The target is a bacterial type II toxin-antitoxin system HicA family toxin.

Target sequence: MSQIAKLLEKLKRKPTPSDIPFSDVDRLLRAYGFVQRQPAGGSSHFTYTHPELTDFILTIARHGGKVKKGYVRKTVEAIERVRELYGGDLE

Starting minibinder sequence: MKLDEIFQKLAKIYAENFELSIRVIRNKLEILEDKEERKKYGAVYLLAANVFASHALYYSKNDKQEKKVSELFEVYEELLEKYDEENQ

Modelled complex:
Amino acid sequence: MSQIAKLLEKLKRKPTPSDIPFSDVDRLLRAYGFVQRQPAGGSSHFTYTHPELTDFILTIARHGGKVKKGYVRKTVEAIERVRELYGGDLE
Amino acid sequence: MKLDEIFQKLAKIYAENFELSIRVIRNKLEILEDKEERKKYGAVYLLAANVFASHALYYSKNDKQEKKVSELFEVYEELLEKYDEENQ
């Protein structure tokens, strides 16, 4: 199992983990093909899009270098949507 | 091109709907006493608000507008945390 697959599995655990490092969420999203748009004005809110997900925009807030569990859940949901398009896990 | 102008119009509309959604959520959470009703309507309204905010943030070409939406997002996050704590 790849490091990316282990990280996704960690975030899918119940109860949903909190205080996950933002760098981990960002790395996971990038591994699944998401592209970050830099926020203006020093905002803590980052948006992500995916070339295969039309009209889908994911917002992830960074607080003290961490991501709250609500956004961890949203990250998993977004990645699962991409996985359904490709029919599997990244290797 | 005119596509940029259209997207800026859409971002403004999304931002206005995000602000409206926050007011609706706050009112519903204060009025509804039934836990199942609060859970049902909170889930729908919080989802809709997130969609409006995310689109407003992404399509914004104006730092002032983006900052305004980001500030409203802090209120949204407080409502989301309160909702999650109350719906065990």

All structures here are computed, and each mutant is judged by its predicted interface, with no affinity measured.

The first mutant swaps binder N to D at position 50 and E to R at position 66. Predicted engagement of the target intensifies, and this becomes the incumbent, the design that later mutants build on and are compared with. On helix 3, N50 has no steady contact, whereas D50 forms a salt bridge with target K74. On helix 4, R66 still touches target A40 but replaces a salt bridge to target R37 with a nearby like charge. The new bridge may outweigh that cost, although the swaps are not tested separately.

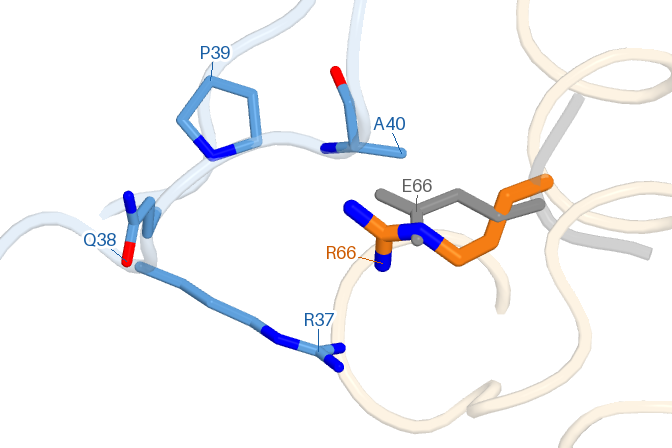
Binder E to R at position 66 beside target R37 and A40, with the old side chain gray, the new one orange and target residues blue. These views use one predicted model apiece and draw its polar contacts as dashes; a bond that most other predictions lack is treated as absent in the text.

Next come Y to I at position 58 and F to Y at position 73. This mutant is dropped, as it is predicted to bind far worse. In the incumbent, Y58 lies against target R37, T47, T49 and I57, and F73 against target H45, T59 and Y71. The mutant cannot be placed reliably, so neither swap can be singled out.

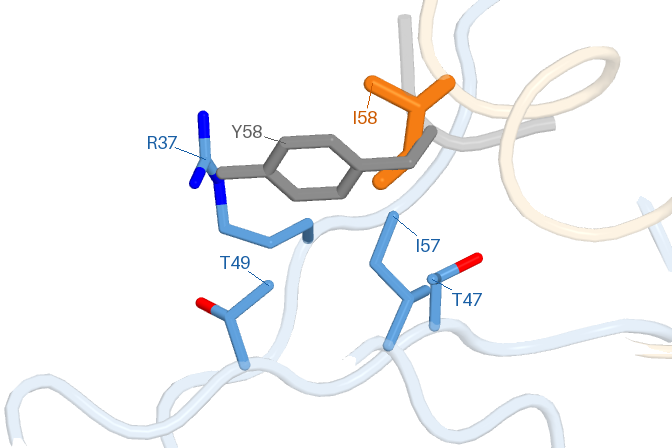
Binder Y to I at position 58, with target R37, T47, T49 and I57.

With L to Y at position 57 and E to Q at position 81, predicted affinity is lower than the incumbent's. Y57 rests more fully against target H45 and T47 than the leucine does, but neutral Q81 gives up the salt bridge to target K68, and binder F73 loses target Y71. The added packing apparently does not compensate.

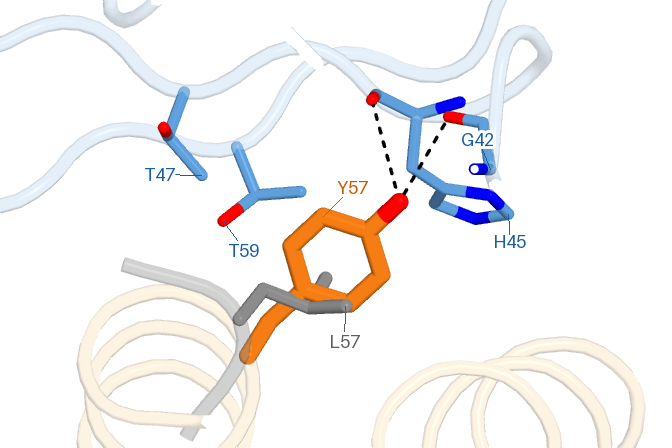
Binder L to Y at position 57, with target H45, T47 and T59.

Incorporating L to T at position 57 and Y to V at position 59 is expected to reduce affinity. Both swaps shrink side chains on helix 3, where L57 grazes the target and Y59 touches target I57. The modelled placement is too uncertain to show what replaces these contacts.

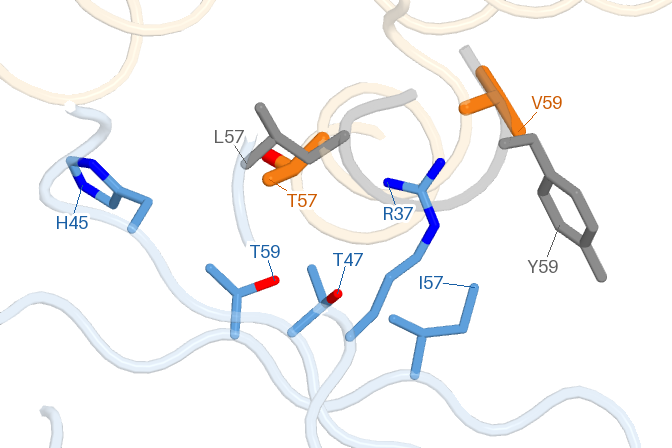
Binder L to T at position 57 and Y to V at position 59, with target H45, T47 and I57.

After D to T at position 63 and F to T at position 73, predicted affinity is about the same, and the incumbent stays. Position 63 loses only a marginal contact with target A40. T73 gives up target T59 and Y71 but hydrogen bonds to target H45, while binder E77 loses its bond to that histidine. A polar contact may thus partly substitute for the ring.

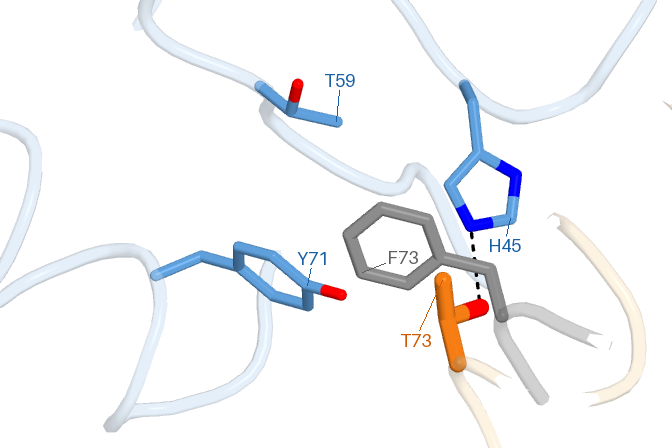
Binder F to T at position 73, with target H45, T59 and Y71.

Swapping A to F at position 48 and S to E at position 70 strengthens predicted engagement, and both swaps carry forward. Position 48 has no steady target contact before or after. S70 only brushes target S43 and H45, whereas the longer E70 hydrogen bonds to the first and lies against the second. Binder L80 also gains target G70, and binder E86 reaches target K14 and T16, though F73 loses target Y71. The contacts point to E70 without excluding an indirect effect of F48.

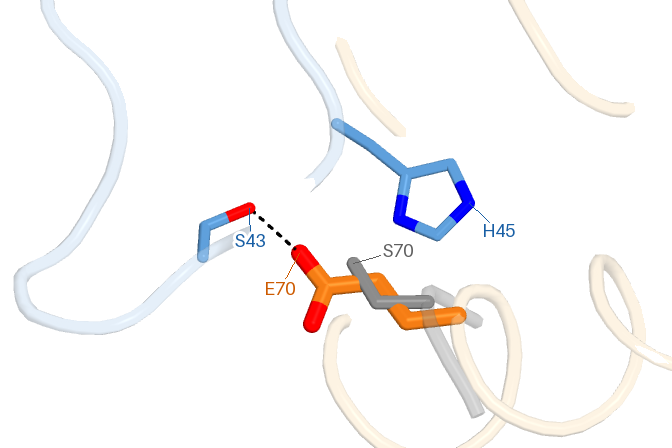
Binder S to E at position 70, with target S43 and H45.

The mutant with S to Y at position 54 and E to V at position 74 is rejected, with far worse predicted binding. Position 74 has no steady contact either way. Y54 touches target R37, T47 and I57 but loses the serine's hydrogen bond to target T59. The binder shifts, making new contacts while its H55 leaves target D55 and I57 and its Y58 loses a backbone hydrogen bond to target R37. The ring is probably too large for the original fit.

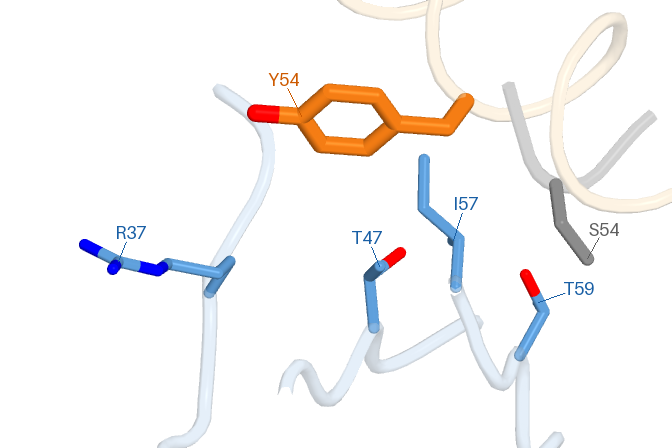
Binder S to Y at position 54, with target R37, T47, I57 and T59.

For L to H at position 57 with S to Q at position 60, predicted affinity falls far below the incumbent's. H57 keeps target H45 and adds P39, while Q60, in the loop after helix 3, skims target A40. Binder Y58 trades its backbone hydrogen bond to target R37 for a different bond to that residue, and binder Y59 leaves target I57. These changes suggest that the end of the helix sits less well.

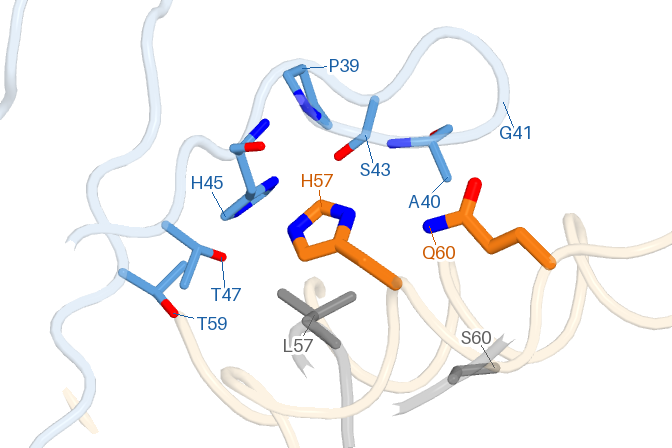
Binder L to H at position 57 and S to Q at position 60, with target P39, A40 and H45.

Incorporating Y to L at position 58 alone sharply reduces predicted affinity. Leucine still touches target R37 and I57, but the contact with target T49 and the backbone hydrogen bond to R37 disappear. Binder H55, Y59 and E86 also lose contacts. This single swap shows that hydrophobicity is not enough here, and the tyrosine's broad ring probably helps seat helix 3.

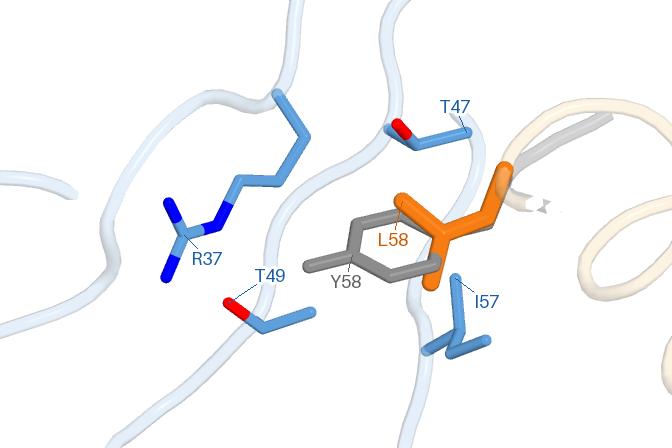
Binder Y to L at position 58, with target R37, T49 and I57.

After S to T at position 54 and E to K at position 70, predicted affinity is much lower. T54 preserves the hydrogen bond to target T59 and the contact with target I57. K70 loses the bond to target S43 and the contact with target H45, and binder H55 and Y59 lose contacts too. The charge reversal is the more visible disruption, but threonine's extra methyl group may also matter.

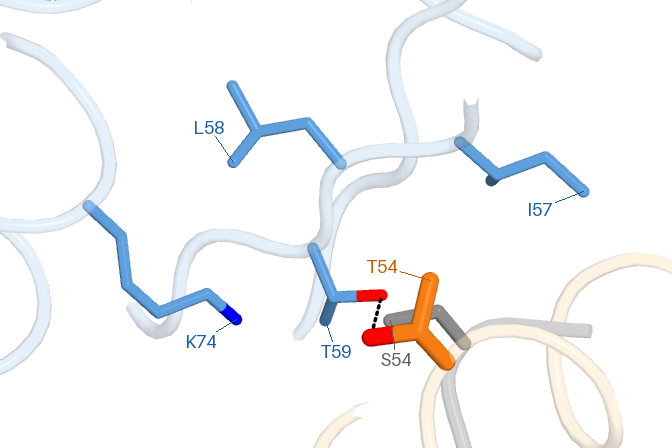
Binder S to T at position 54, with target I57 and T59.

Predicted engagement wanes with L to F at both positions 57 and 80. F57 keeps target H45 and adds T47, and F80 meets target G70 as the leucine does. The contacts do not explain the decline.

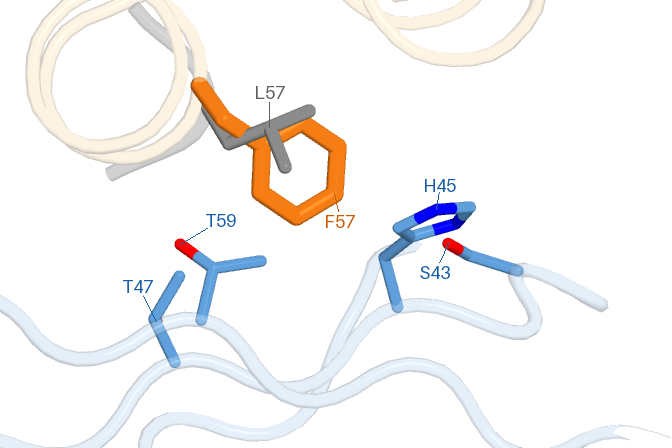
Binder L to F at position 57, with target H45 and T47.

The mutant with F to N at position 73 and E to K at position 81 is discarded, being predicted to bind far worse. It has no dependable modelled placement. The swaps remove a ring from target H45 and T59 and put a positive charge where glutamate approaches target K68, and either could be costly.

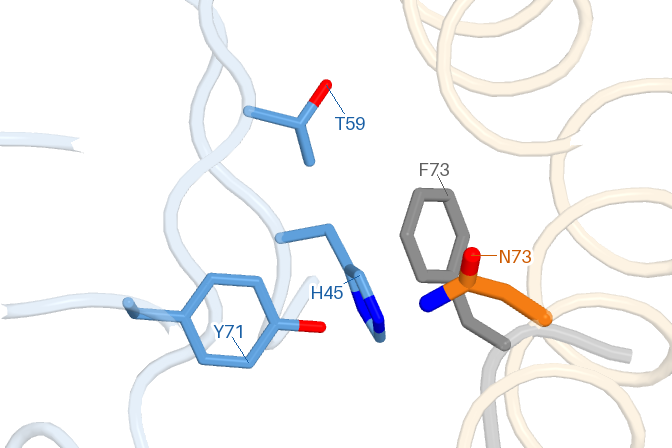
Binder F to N at position 73, with target H45, T59 and Y71.

With S to G at position 54 and F to A at position 73, predicted affinity is below the incumbent's. Glycine has no hydroxyl to bond with target T59, and alanine keeps target H45 but no longer reaches T59. Binder Y59, E70 and E86 also lose contacts, consistent with a looser fit.

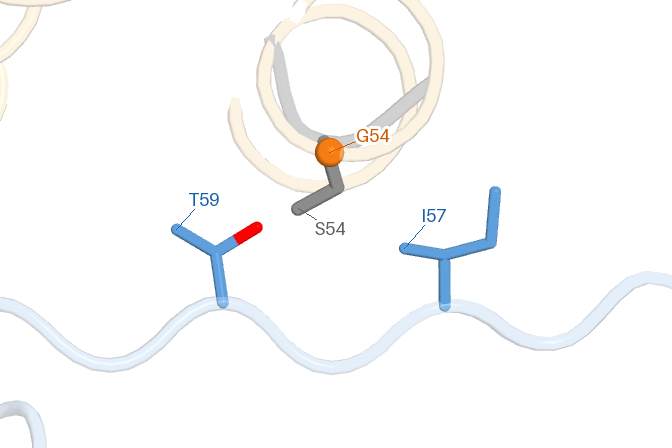
Binder S to G at position 54, with target I57 and T59.

Incorporating E to T at position 70 and E to D at position 81 is expected to weaken binding. D81 turns a marginal contact with target K68 into a salt bridge. However, T70 keeps target H45 without the hydrogen bond to S43, and binder E86 loses target K14 and T16. These losses seem to outweigh the bridge.

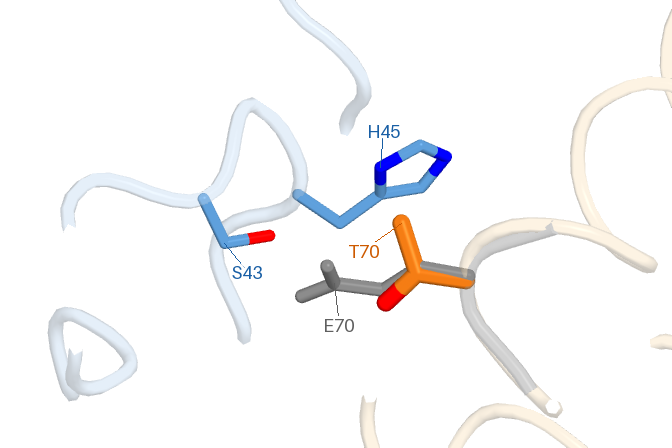
Binder E to T at position 70, with target S43 and H45.

After L to E at position 80, predicted affinity is higher, and this mutant becomes the incumbent. Leucine rests against target G70, whereas glutamate forms salt bridges with R73 and K74 on the same target helix. Binder F73 also regains target Y71. The gain belongs to this one swap and probably reflects an acid's better match to a basic surface.

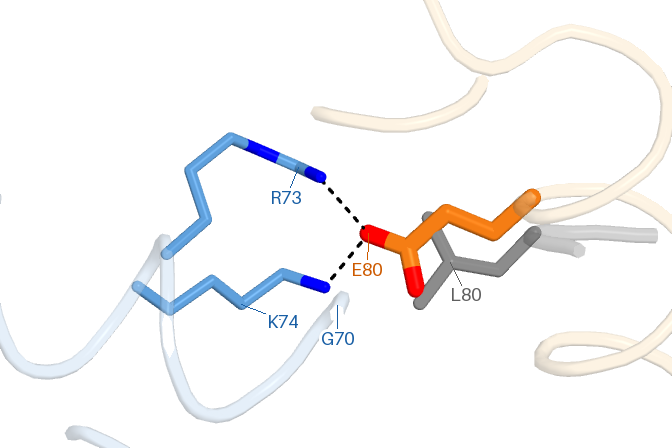
Binder L to E at position 80, with target G70, R73 and K74.

Swapping D to E at position 50 and L to P at position 57 greatly weakens predicted engagement. In the incumbent, D50 touches target K74 and L57 touches target H45, but the mutant's placement is unresolved. Proline lacks the backbone NH that a helix needs and may distort helix 3, so little can be concluded about E50.

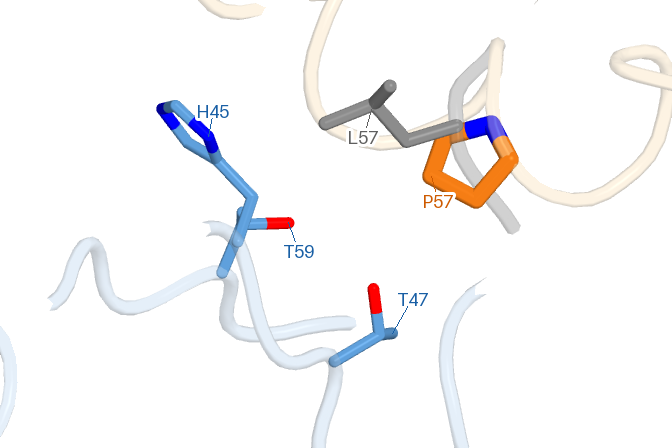
Binder L to P at position 57, with target H45, T47 and T59.

The mutant with E to S at position 74 and E to Y at position 77 is set aside, with far worse predicted binding. Position 74 loses only glancing contacts. E77, however, hydrogen bonds to target H63 and Y71 and forms a salt bridge with target K68. Y77 instead lies against target G70, Y71 and K74, which appears a poor exchange for that polar network.

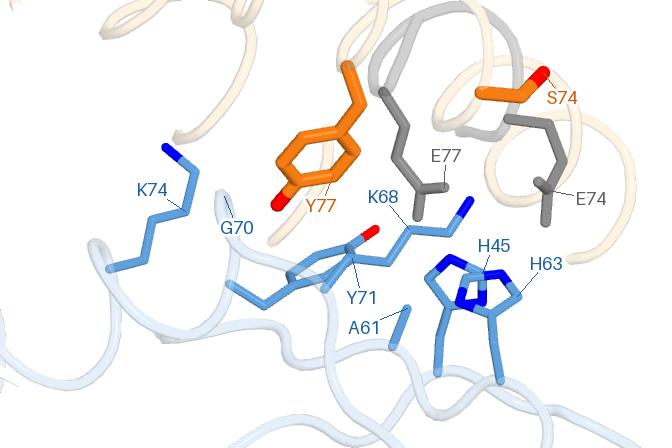
Binder E to Y at position 77 and E to S at position 74, with target H63, K68, Y71 and K74.

For F to I at position 73 with E to R at position 77, predicted affinity is far lower than the incumbent's. I73 retains only target H45, and R77 only touches target Y71. The glutamate's polar network is again lost, as are hydrogen bonds from binder E86 and N87, and a positive charge probably suits the area around target K68 poorly.

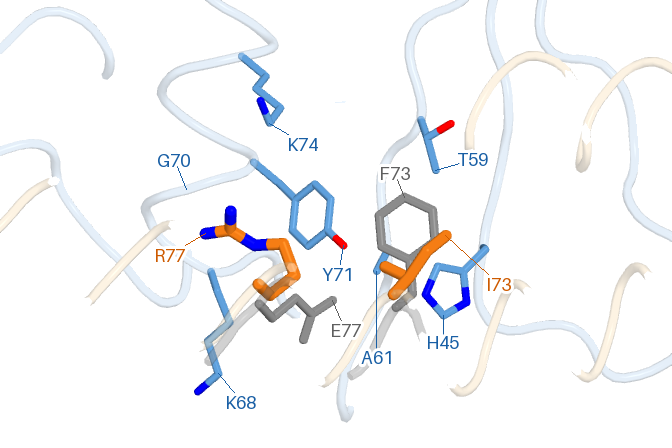
Binder F to I at position 73 and E to R at position 77, with target H45, K68 and Y71.

Incorporating N to E at position 27 and E to M at position 37 greatly boosts predicted affinity, and both swaps are kept. Neither position, on helices 2 and 3 respectively, has a steady target contact before or after. Instead, helix 1 engages: binder D4 and K9 form salt bridges with target R81 and D55 respectively, and binder Q8 meets target F56. Binder H55, F73 and Y76 lose contacts. The effect appears indirect, and the contacts do not reveal how either swap produces it.

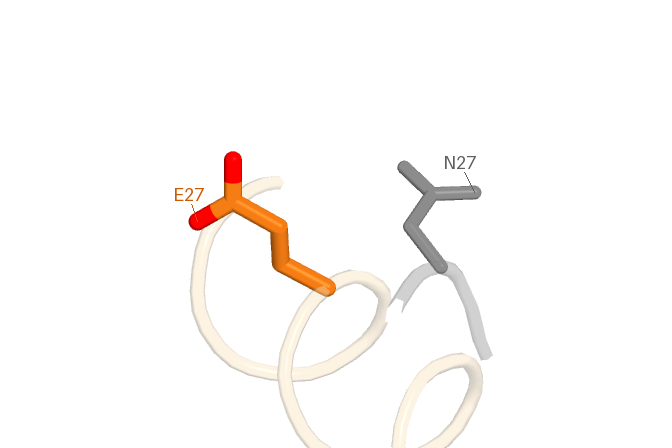
Binder N to E at position 27, with the old binder laid onto the new pose and no target residue close enough to draw.

This last mutant is the best overall, with a confidently modelled interface and far better predicted binding than the start. It carries E27, M37, F48, D50, R66, E70 and E80.

Final sequence: MKLDEIFQKLAKIYAENFELSIRVIREKLEILEDKEMRKKYGAVYLLFADVFASHALYYSKNDKQRKKVEELFEVYEELEEKYDEENQ

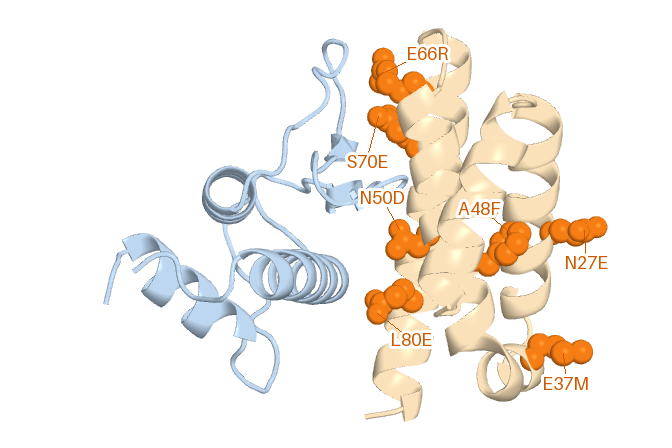
The final complex, with the target pale blue, the binder pale orange and side chains that differ from the start as orange spheres.

The predictions favor a binder that fits closely against the target's strands and offers acids to the surrounding basic residues. On helix 3, they favor tyrosine at 58 against target R37, T49 and I57, serine at 54 bonded to target T59, and leucine at 57 beside target H45. Phenylalanine at 73 covers target H45 and T59, although threonine is tolerated in one pairing. Among the acids, glutamate at 80 facing target R73 has the clearest support, followed by glutamate at 77 among target H63, K68 and Y71, glutamate at 70 near target S43 and H45, and the acids at 50 and 81 facing target K74 and K68. Helix 1 adds D4 opposite target R81, and K9 and K12 opposite target D55, though these positions are never varied.

The predictions disfavor aliphatic replacements at 58, a bulky ring at 54, proline in helix 3 and positive charges at 70, 77 or 81, and larger rings at 57 bring no benefit in the pairings tried. Only the preferences at 58 and 80 rest on single swaps, so the others are less certain.